Nanobody design against a Klebsiella helix-turn-helix transcriptional regulator

The target is a helix-turn-helix transcriptional regulator from Klebsiella, with this sequence: MNIKPSGELGKKLKSIRVSEGISQSVLSDLTGISISTIKKYESGIIEPGGVTLRRFTTHQSFKKYTLWLMSDETSEAAGQVAPRLNFDEGDTNEH

The starting nanobody, numbered sequentially rather than by an antibody scheme, is: DVQLVESGGGLVQPGGSLRLSCAASESISSDSSRAWYRQGPGEQRELVAVILRSDNLHYADSVKGRFTISRDNAKNMVYLLMSNLRPEDTAVYYCNRDDKGPWGQGTQVTVSS

In silico complex, binder last:
């Protein structure tokens, strides 16, 4: 069993943030987590603890990701989704 | 360098309504959130409302139920519909889409009888 908890939850939190199109500063405003701490989570320097995870799993904007964040599962019937990271944005050069 | 220009402010009586607009100088994909902030006299700038890429909305407690943020991606516009305005809503209102400046000039909202 490979027990290397470096960065997996931080990458998931980053995926949630990026999928919603918000900066680390806006995420800090929404969650009350300092920008410095968010940067450390997303880079894998520290692992998010239970208090941080509760801020996301109880937040009105992010609680829809709870099942995915904690277990890699989704449930459309329960309104539980994974972050959408493959947007059709059209921000590539089209001209 | 995208410039954001706020408009739609003015003088309004308590209980009145205003719609603020935020125009972008260039076409912007919908890949970022859009937000409204405000700064009252002698106060720090505070987040008022944000619309996330998923169209999830967040509002400061002081404006919940009275303000509505929306966007029109075809026009590169973000709006803040303010209803049932109160004197404490008096502030300069700013829009922004990232954690970096520069901030625009803002649009003044004054709620006074």
């Amino acid at each position: 069993m490979n027990i290397k908890p470096s960065g997996e939850l931080g990458k998931k939190l980053k995926s949630i943030r990026v999928s919603e199109g918000i900066s680390q500063s806006v995420l800090s405003d929404l969650t009350g987590i300092s920008i410095s701490t968010i940067k450390k989570y997303e880079s894998g320097i520290i692992e998010p603890g239970g208090v941080t995870l509760r801020r996301f799993t109880t937040h009105q904007s992010f609680k829809k990701y709870t099942l995915w964040l904690m277990s890699d599962e989704t449930s459309e019937a329960a309104g539980q989704v994974a972050p959408r990271l493959n947007f059709d944005e059209g921000d590539t050069n089209e001209h | 360098d995208v410039q954001l220009v706020e408009s739609g402010g003015g003088l309004v009586q308590p209980g009145g309504s205003l719609r603020l607009s935020c125009a972008a100088s260039e076409s912007i994909s919908s890949d970022s959130s859009r937000a409204w902030y405000r700064q009252g006299p002698g106060e720090q700038r505070e987040l008022v409302a944000v619309i996330l890429r998923s169209d999830n909305l967040h509002y400061a407690d002081s404006v919940k139920g009275r303000f509505t943020i929306s966007r029109d991606n075809a026009k590169n516009m973000v709006y803040l519909l303010m209803s049932n305005l109160r004197p404490e809503d008096t502030a300069v209102y700013y829009c922004n889409r990232d954690d970096k400046g520069p901030w625009g000039q803002g649009t003044q909202v004054t709620v006074s009888s």

All structures and binding outcomes here are computer predictions, not measurements.

What happens when the starting nanobody takes V50N and L52R? In its CDR2 loop, V50 rests against the target's L30, and L52 against the target's E20 and I22. Predicted affinity is lower, so the starting design remains the incumbent, the best so far. The variant cannot be placed reliably on the target. Both replacements put polar groups where hydrocarbon side chains met, which may spoil the packing.

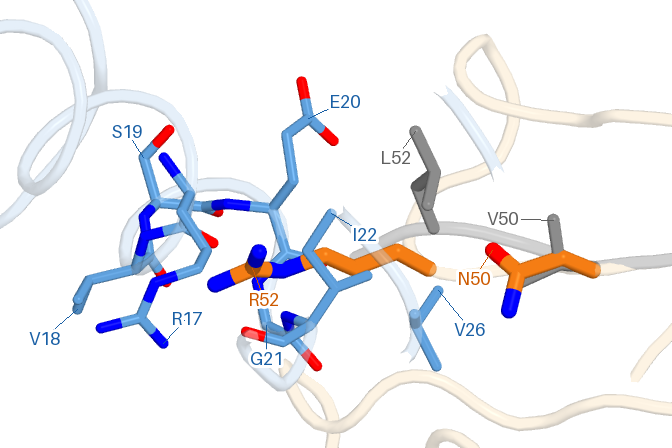
L52R and V50N overlaid on the earlier pose near target E20, I22 and V26, with old side chains gray, new ones orange and target residues blue. Dashes in these pictures mark polar contacts in a single prediction; the discussion ignores those that don't recur across predictions.

How does the incumbent respond to S54N with D98E? The binder's S54, in CDR2, hydrogen bonds to target E20 and K64, while D98 in CDR3 only grazes target S23. The pair is predicted to diminish binding and is dropped. No dependable pose emerges, but serine's short reach may suit hydrogen bonds that a longer amide cannot reproduce.

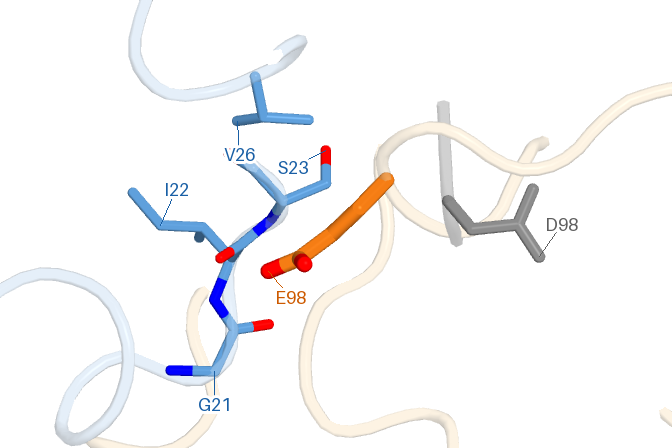
D98E overlaid on the earlier pose, beside target G21, I22, S23 and V26.

What do S30R and S33A do in CDR1? The binder's S30 has no lasting target contact, and its S33 makes two hydrogen bonds to the backbone of target G21, one through its own backbone. The predicted effect is positive, and this variant becomes the incumbent. A33 keeps the backbone-to-backbone bond, R30 finds no steady partner, and binder N56 loses a bond to the backbone of target S61. The serine hydroxyl seems dispensable, though these contacts do not explain the gain.

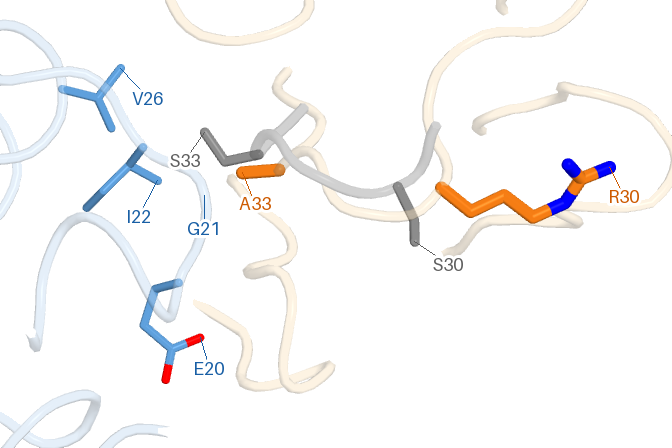
S33A and S30R, shown with target E20, G21, I22 and V26.

What follows from R53H and D98V? The binder's R53, in CDR2, lies against target S19 and E20 and shares a backbone hydrogen bond with E20; its D98 now leans on target S23. The variant is predicted to bind far more weakly and is set aside. Its position on the target is uncertain. Valine may be a poor neighbour for the polar S23, but the histidine could also contribute.

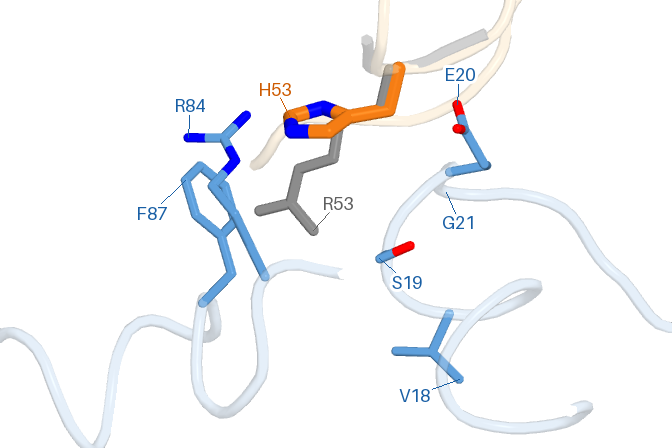
R53H among target S19, E20, G21, R84 and F87.

And if R53H is paired with K100T instead? Binder R53 again starts against target S19 and E20, and K100 in CDR3 just brushes target S23. Predicted affinity is lower, leaving the incumbent in place, and again no pose is trustworthy. Histidine is common to both losses, which casts suspicion on it without isolating its effect.

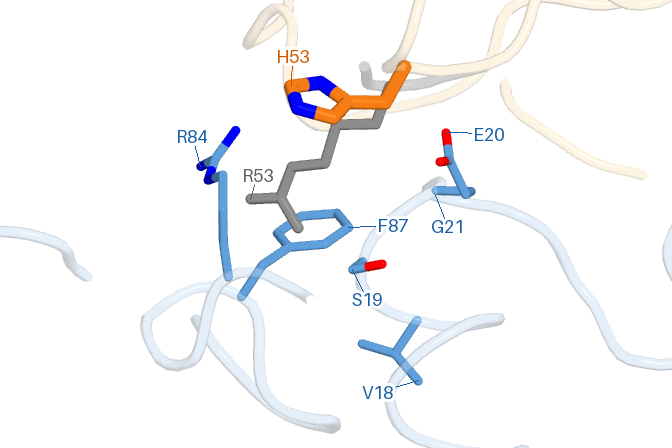
R53H, with target S19, E20, R84 and F87 nearby.

How do A33H and H58L fare? The binder's A33 bonds backbone to backbone with target G21, and H58 in CDR2 sits against target L30. The predicted effect is strongly negative, and neither is kept. The model settles on no clear arrangement. A ring at binder position 33 may crowd the close approach of the two backbones, while leucine removes the hydrogen bonding capacity of position 58.

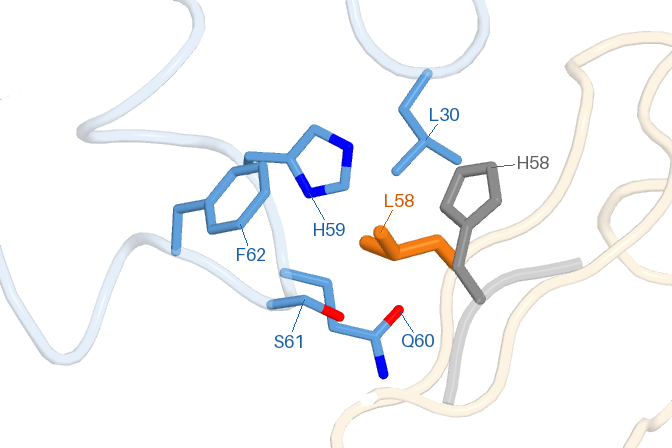
H58L beside target L30, H59, Q60, S61 and F62.

What is the effect of D31N together with V50N? The binder's D31, in CDR1, makes only glancing contact with target G21, whereas V50 meets target L30. These replacements are predicted to diminish binding sharply and are discarded. The variant has no convincing pose. V50N has now featured in two losses, consistent with the target's leucine preferring a nonpolar partner there.

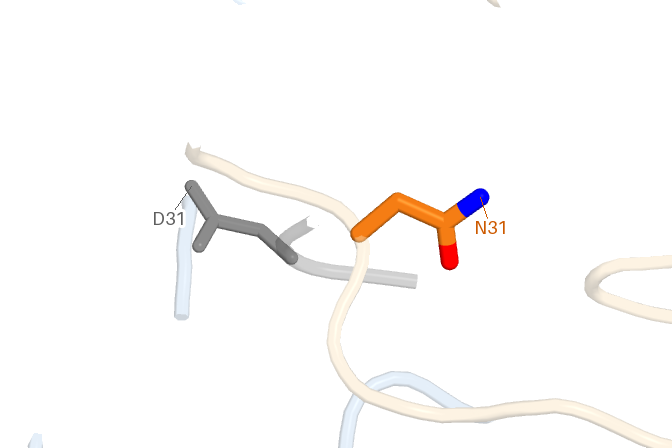
D31N, with no target residue close enough to be drawn.

What comes of S32R and R53Y? The binder's S32, in CDR1, skims target G21, and R53 has its packing against target S19 and E20 and its backbone bond to E20. Predicted affinity is essentially unchanged, so the incumbent stays. Y53 keeps that bond and lies against target E20 and R84, R32 lightly touches target G21 and F87, and binder L52 loses contact with target I22. Gains and losses may cancel, and the backbone bond evidently does not require arginine.

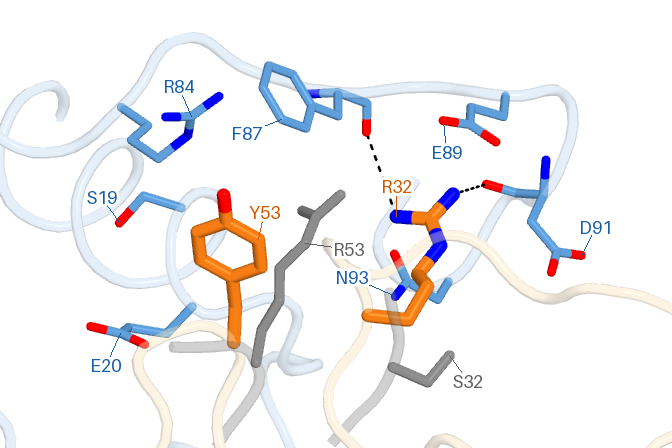
R53Y and S32R with target residues including S19, E20, R84 and F87.

How does a round with S54K and H58Q turn out? Binder S54 supplies hydrogen bonds to target E20 and K64, and H58 contacts target L30. The variant is predicted to bind much more weakly and goes no further. Without a reliable pose, the cause is a matter of inference. Lysine could pair with the target's E20, but it is much longer than serine and would bring a positive charge toward the target's K64.

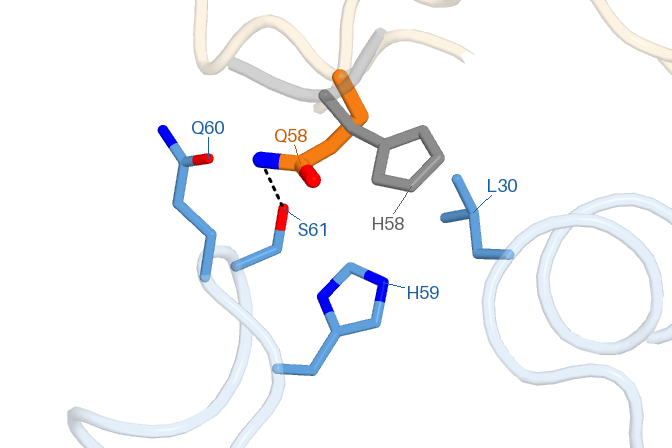
H58Q next to target L30, H59, Q60 and S61.

What about A33T with Y59T? The binder's A33 holds the backbone bond to target G21, and Y59 in CDR2 has no persistent target contact. The predicted effect is negative, so the incumbent stands. T33 bonds to the backbone of target E20 and presses on I22, but the G21 bond is gone, and binder position 59 still has no steady partner. Binder L52 also loses target I22, and binder D99 its bond to target S23. The branched threonine may shift the binder enough to cost more than it adds.

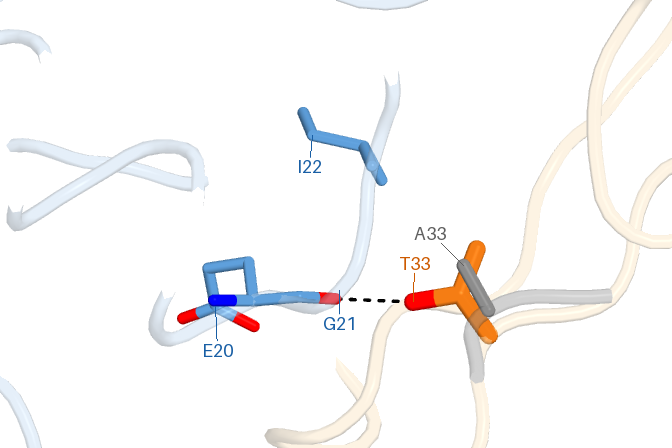
A33T alongside target E20, G21 and I22.

What happens with two tyrosines, L57Y and D99Y? The binder's L57, in CDR2, is only just in contact with target S61, while D99 in CDR3 hydrogen bonds to target S23 and S25 and nestles against S25. Predicted affinity is lower, and both are left behind. The complex is poorly defined. A compact carboxylate suits two neighbouring serines, and a bulky ring probably cannot reproduce those bonds.

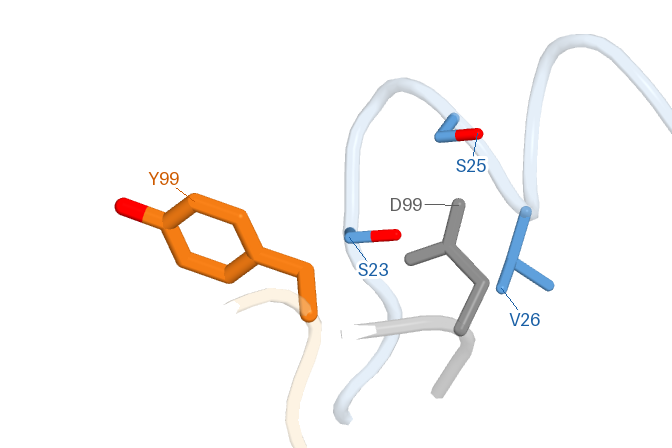
D99Y overlaid on the earlier pose, by target S23, S25 and V26.

Does the picture change when D99Y comes with H58M? Binder H58 rests on target L30, and D99 again starts with its bonds to target S23 and S25. This pair is also predicted to diminish binding and is not adopted. No firm pose is found. The repeat strengthens the case for aspartate at binder position 99, although methionine may carry a cost of its own.

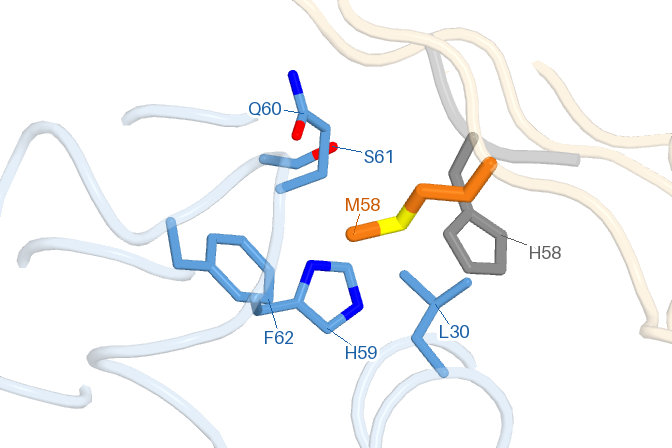
H58M with target L30, H59, Q60, S61 and F62.

How do the amide replacements A33N and N56Q perform? Binder A33 is bonded to the backbone of target G21, and N56 in CDR2 now hydrogen bonds to target K64. The variant is predicted to bind more weakly, so nothing carries forward. Its placement is unresolved. Asparagine may be too large so near the target's backbone, and glutamine's extra carbon may move the amide out of line with the target's lysine.

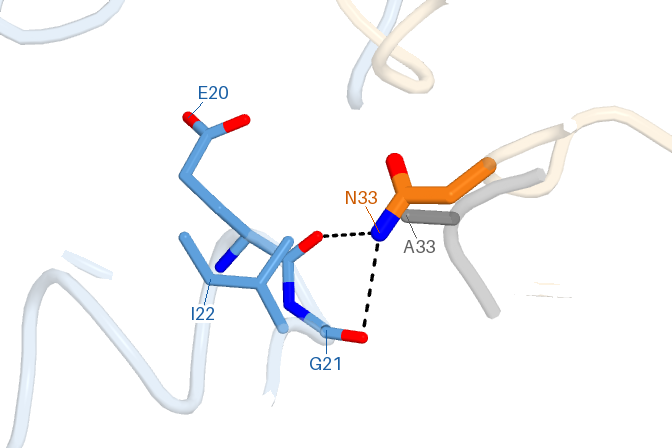
A33N near target E20, G21 and I22.

What results from L52I and L57V? The binder's L52 lies against target E20 and I22, and L57 grazes target S61. The predicted effect is negative, and the incumbent is retained. The model offers no secure pose. Both side chains stay hydrophobic but now branch closer to the backbone, so shape may matter here as well as polarity.

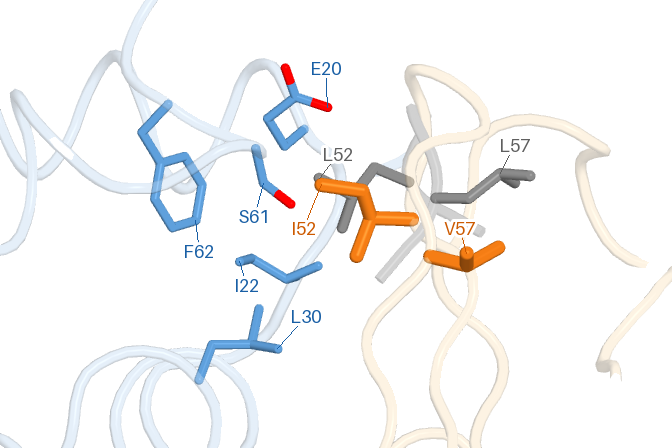
L52I and L57V with target E20, I22, L30, S61 and F62.

Where do H58K and D98M lead? Binder H58 touches target L30, and D98 sits against target S23. Predicted affinity is far lower, and the pair is rejected. With the pose in doubt, the cause is too. Lysine puts a charge near the target's leucine, while methionine is the third replacement of binder D98 to appear in a losing pair.

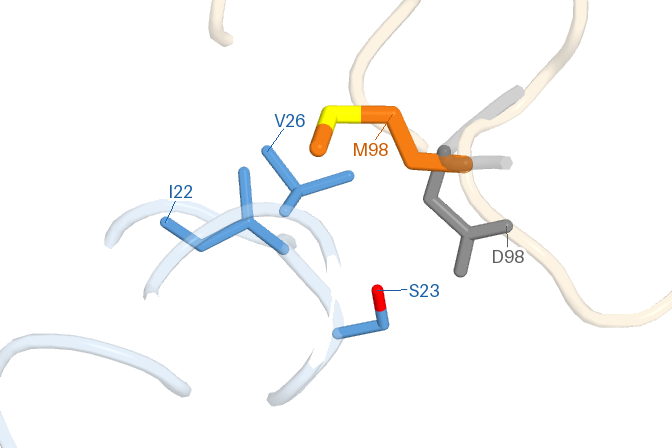
D98M overlaid on the earlier pose, near target I22, S23 and V26.

What do D31R and H58N bring? The binder's D31 makes slight contact with target G21, and H58 lies on target L30. Together they are predicted to boost binding greatly, and the variant takes over as incumbent. R31 still only brushes G21, N58 still meets L30, and binder L52 loses its contact with target I22. The contacts do not account for so large a gain. A short, neutral amide may fit position 58 better than the leucine, glutamine, methionine or lysine tried earlier, but the charge reversal at 31 could also be responsible.

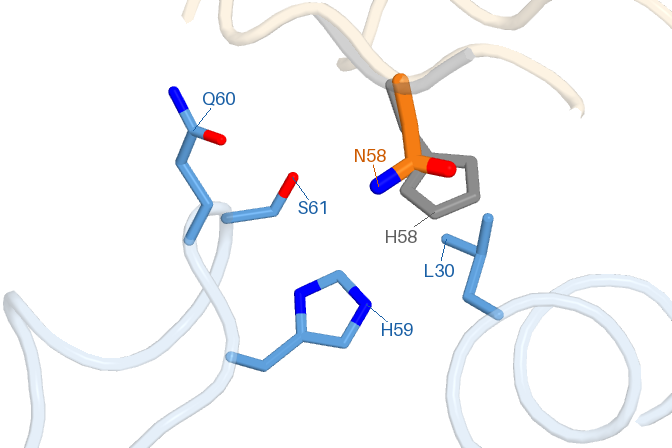
H58N beside target L30, H59, Q60 and S61.

How does this incumbent take L52D and N56W? Binder L52 rests on target E20, while N56 touches target S61 and hydrogen bonds to K64. The variant is predicted to bind far more weakly and is abandoned. It yields no credible pose. Aspartate would face the like charge of the target's E20, and tryptophan lacks the amide oxygen that can accept a bond from lysine.

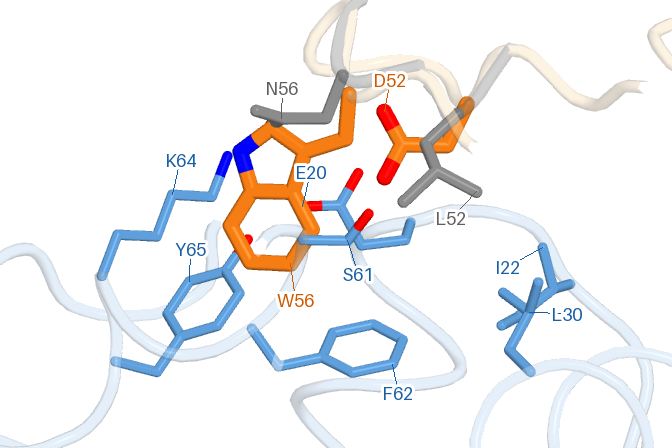
L52D and N56W overlaid on the earlier pose, among target E20, I22, S61, K64 and Y65.

What is the outcome of R31Y with R53A? Binder R31 skims target G21, and R53 lies against target E20 and bonds to its backbone. Predicted affinity is higher, making this the new incumbent. Y31 settles against target R84, while A53 keeps both E20 contacts and adds another hydrogen bond to E20 through its backbone. An aromatic ring suits an arginine neighbour, and alanine may let the loop sit closer, though the two contributions cannot be separated.

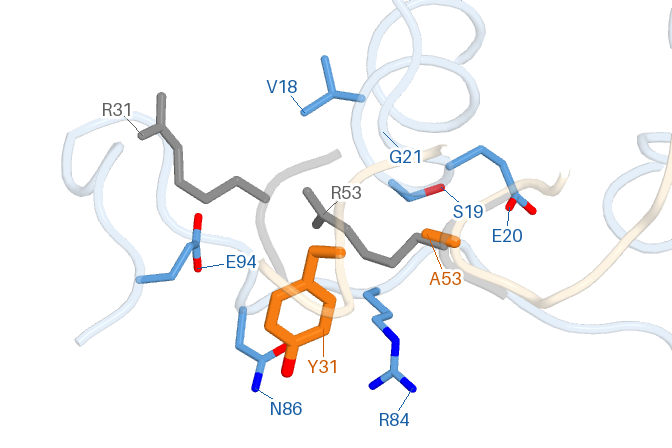
R53A and R31Y with target residues including S19, E20, G21 and R84.

What happens on adding A53V and L57F? Binder A53 touches target E20 and bonds to it twice through the backbone, and L57 has marginal contact with target S61. The predicted effect is strongly negative, so the incumbent holds. V53 keeps all of alanine's contacts, and F57 gains a backbone hydrogen bond to target Q60. These contacts leave the loss unexplained, a reminder that an extra bond need not improve a design.

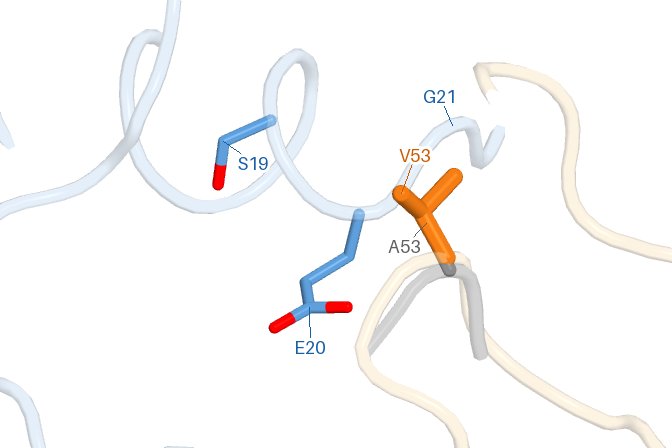
A53V next to target S19, E20 and G21.

The best design overall is the one reached with R31Y and R53A. Relative to the start it carries S30R, D31Y, S33A, R53A and H58N, and it is predicted to bind much more tightly, with a confidently modelled interface. Its sequence is: DVQLVESGGGLVQPGGSLRLSCAASESISRYSARAWYRQGPGEQRELVAVILASDNLNYADSVKGRFTISRDNAKNMVYLLMSNLRPEDTAVYYCNRDDKGPWGQGTQVTVSS

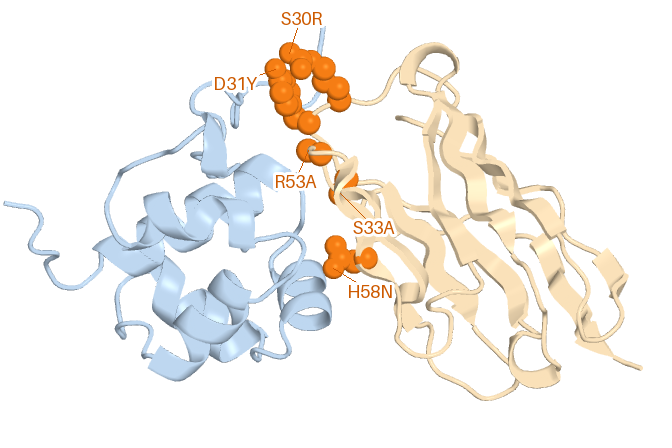
The whole final complex, with the target pale blue, the binder pale orange and side chains that differ from the start as orange spheres.

What, then, does this target want from a binder? The predictions favor a close backbone approach to its E20 and G21, with alanine at binder positions 33 and 53, although tyrosine also appears tolerated at 53. They favor short polar side chains around it: binder S54 for target E20 and K64, N56 for K64 and S61, and D99 for S23 and S25. Binder N58 touches target L30 and, in the final design, hydrogen bonds to S61. Nonpolar packing comes from binder V50 on target L30, L52 on E20 and framework L47 on D29, while Y31 gives the target's R84 an aromatic partner. Binder R30 sits near the like charge of R84, so its presence is no evidence of a useful contact.

Since every replacement came in a pair, the cautions are provisional. The predictions disfavor anything larger than serine at binder position 33, polar groups at 50, charge or altered branching at 52, larger side chains at 54, 56 and 99, and the long or hydrophobic replacements tried at 58. They also favor leaving L57 and D98 alone, and preserving compact hydrogen bonding side chains over adding bulk.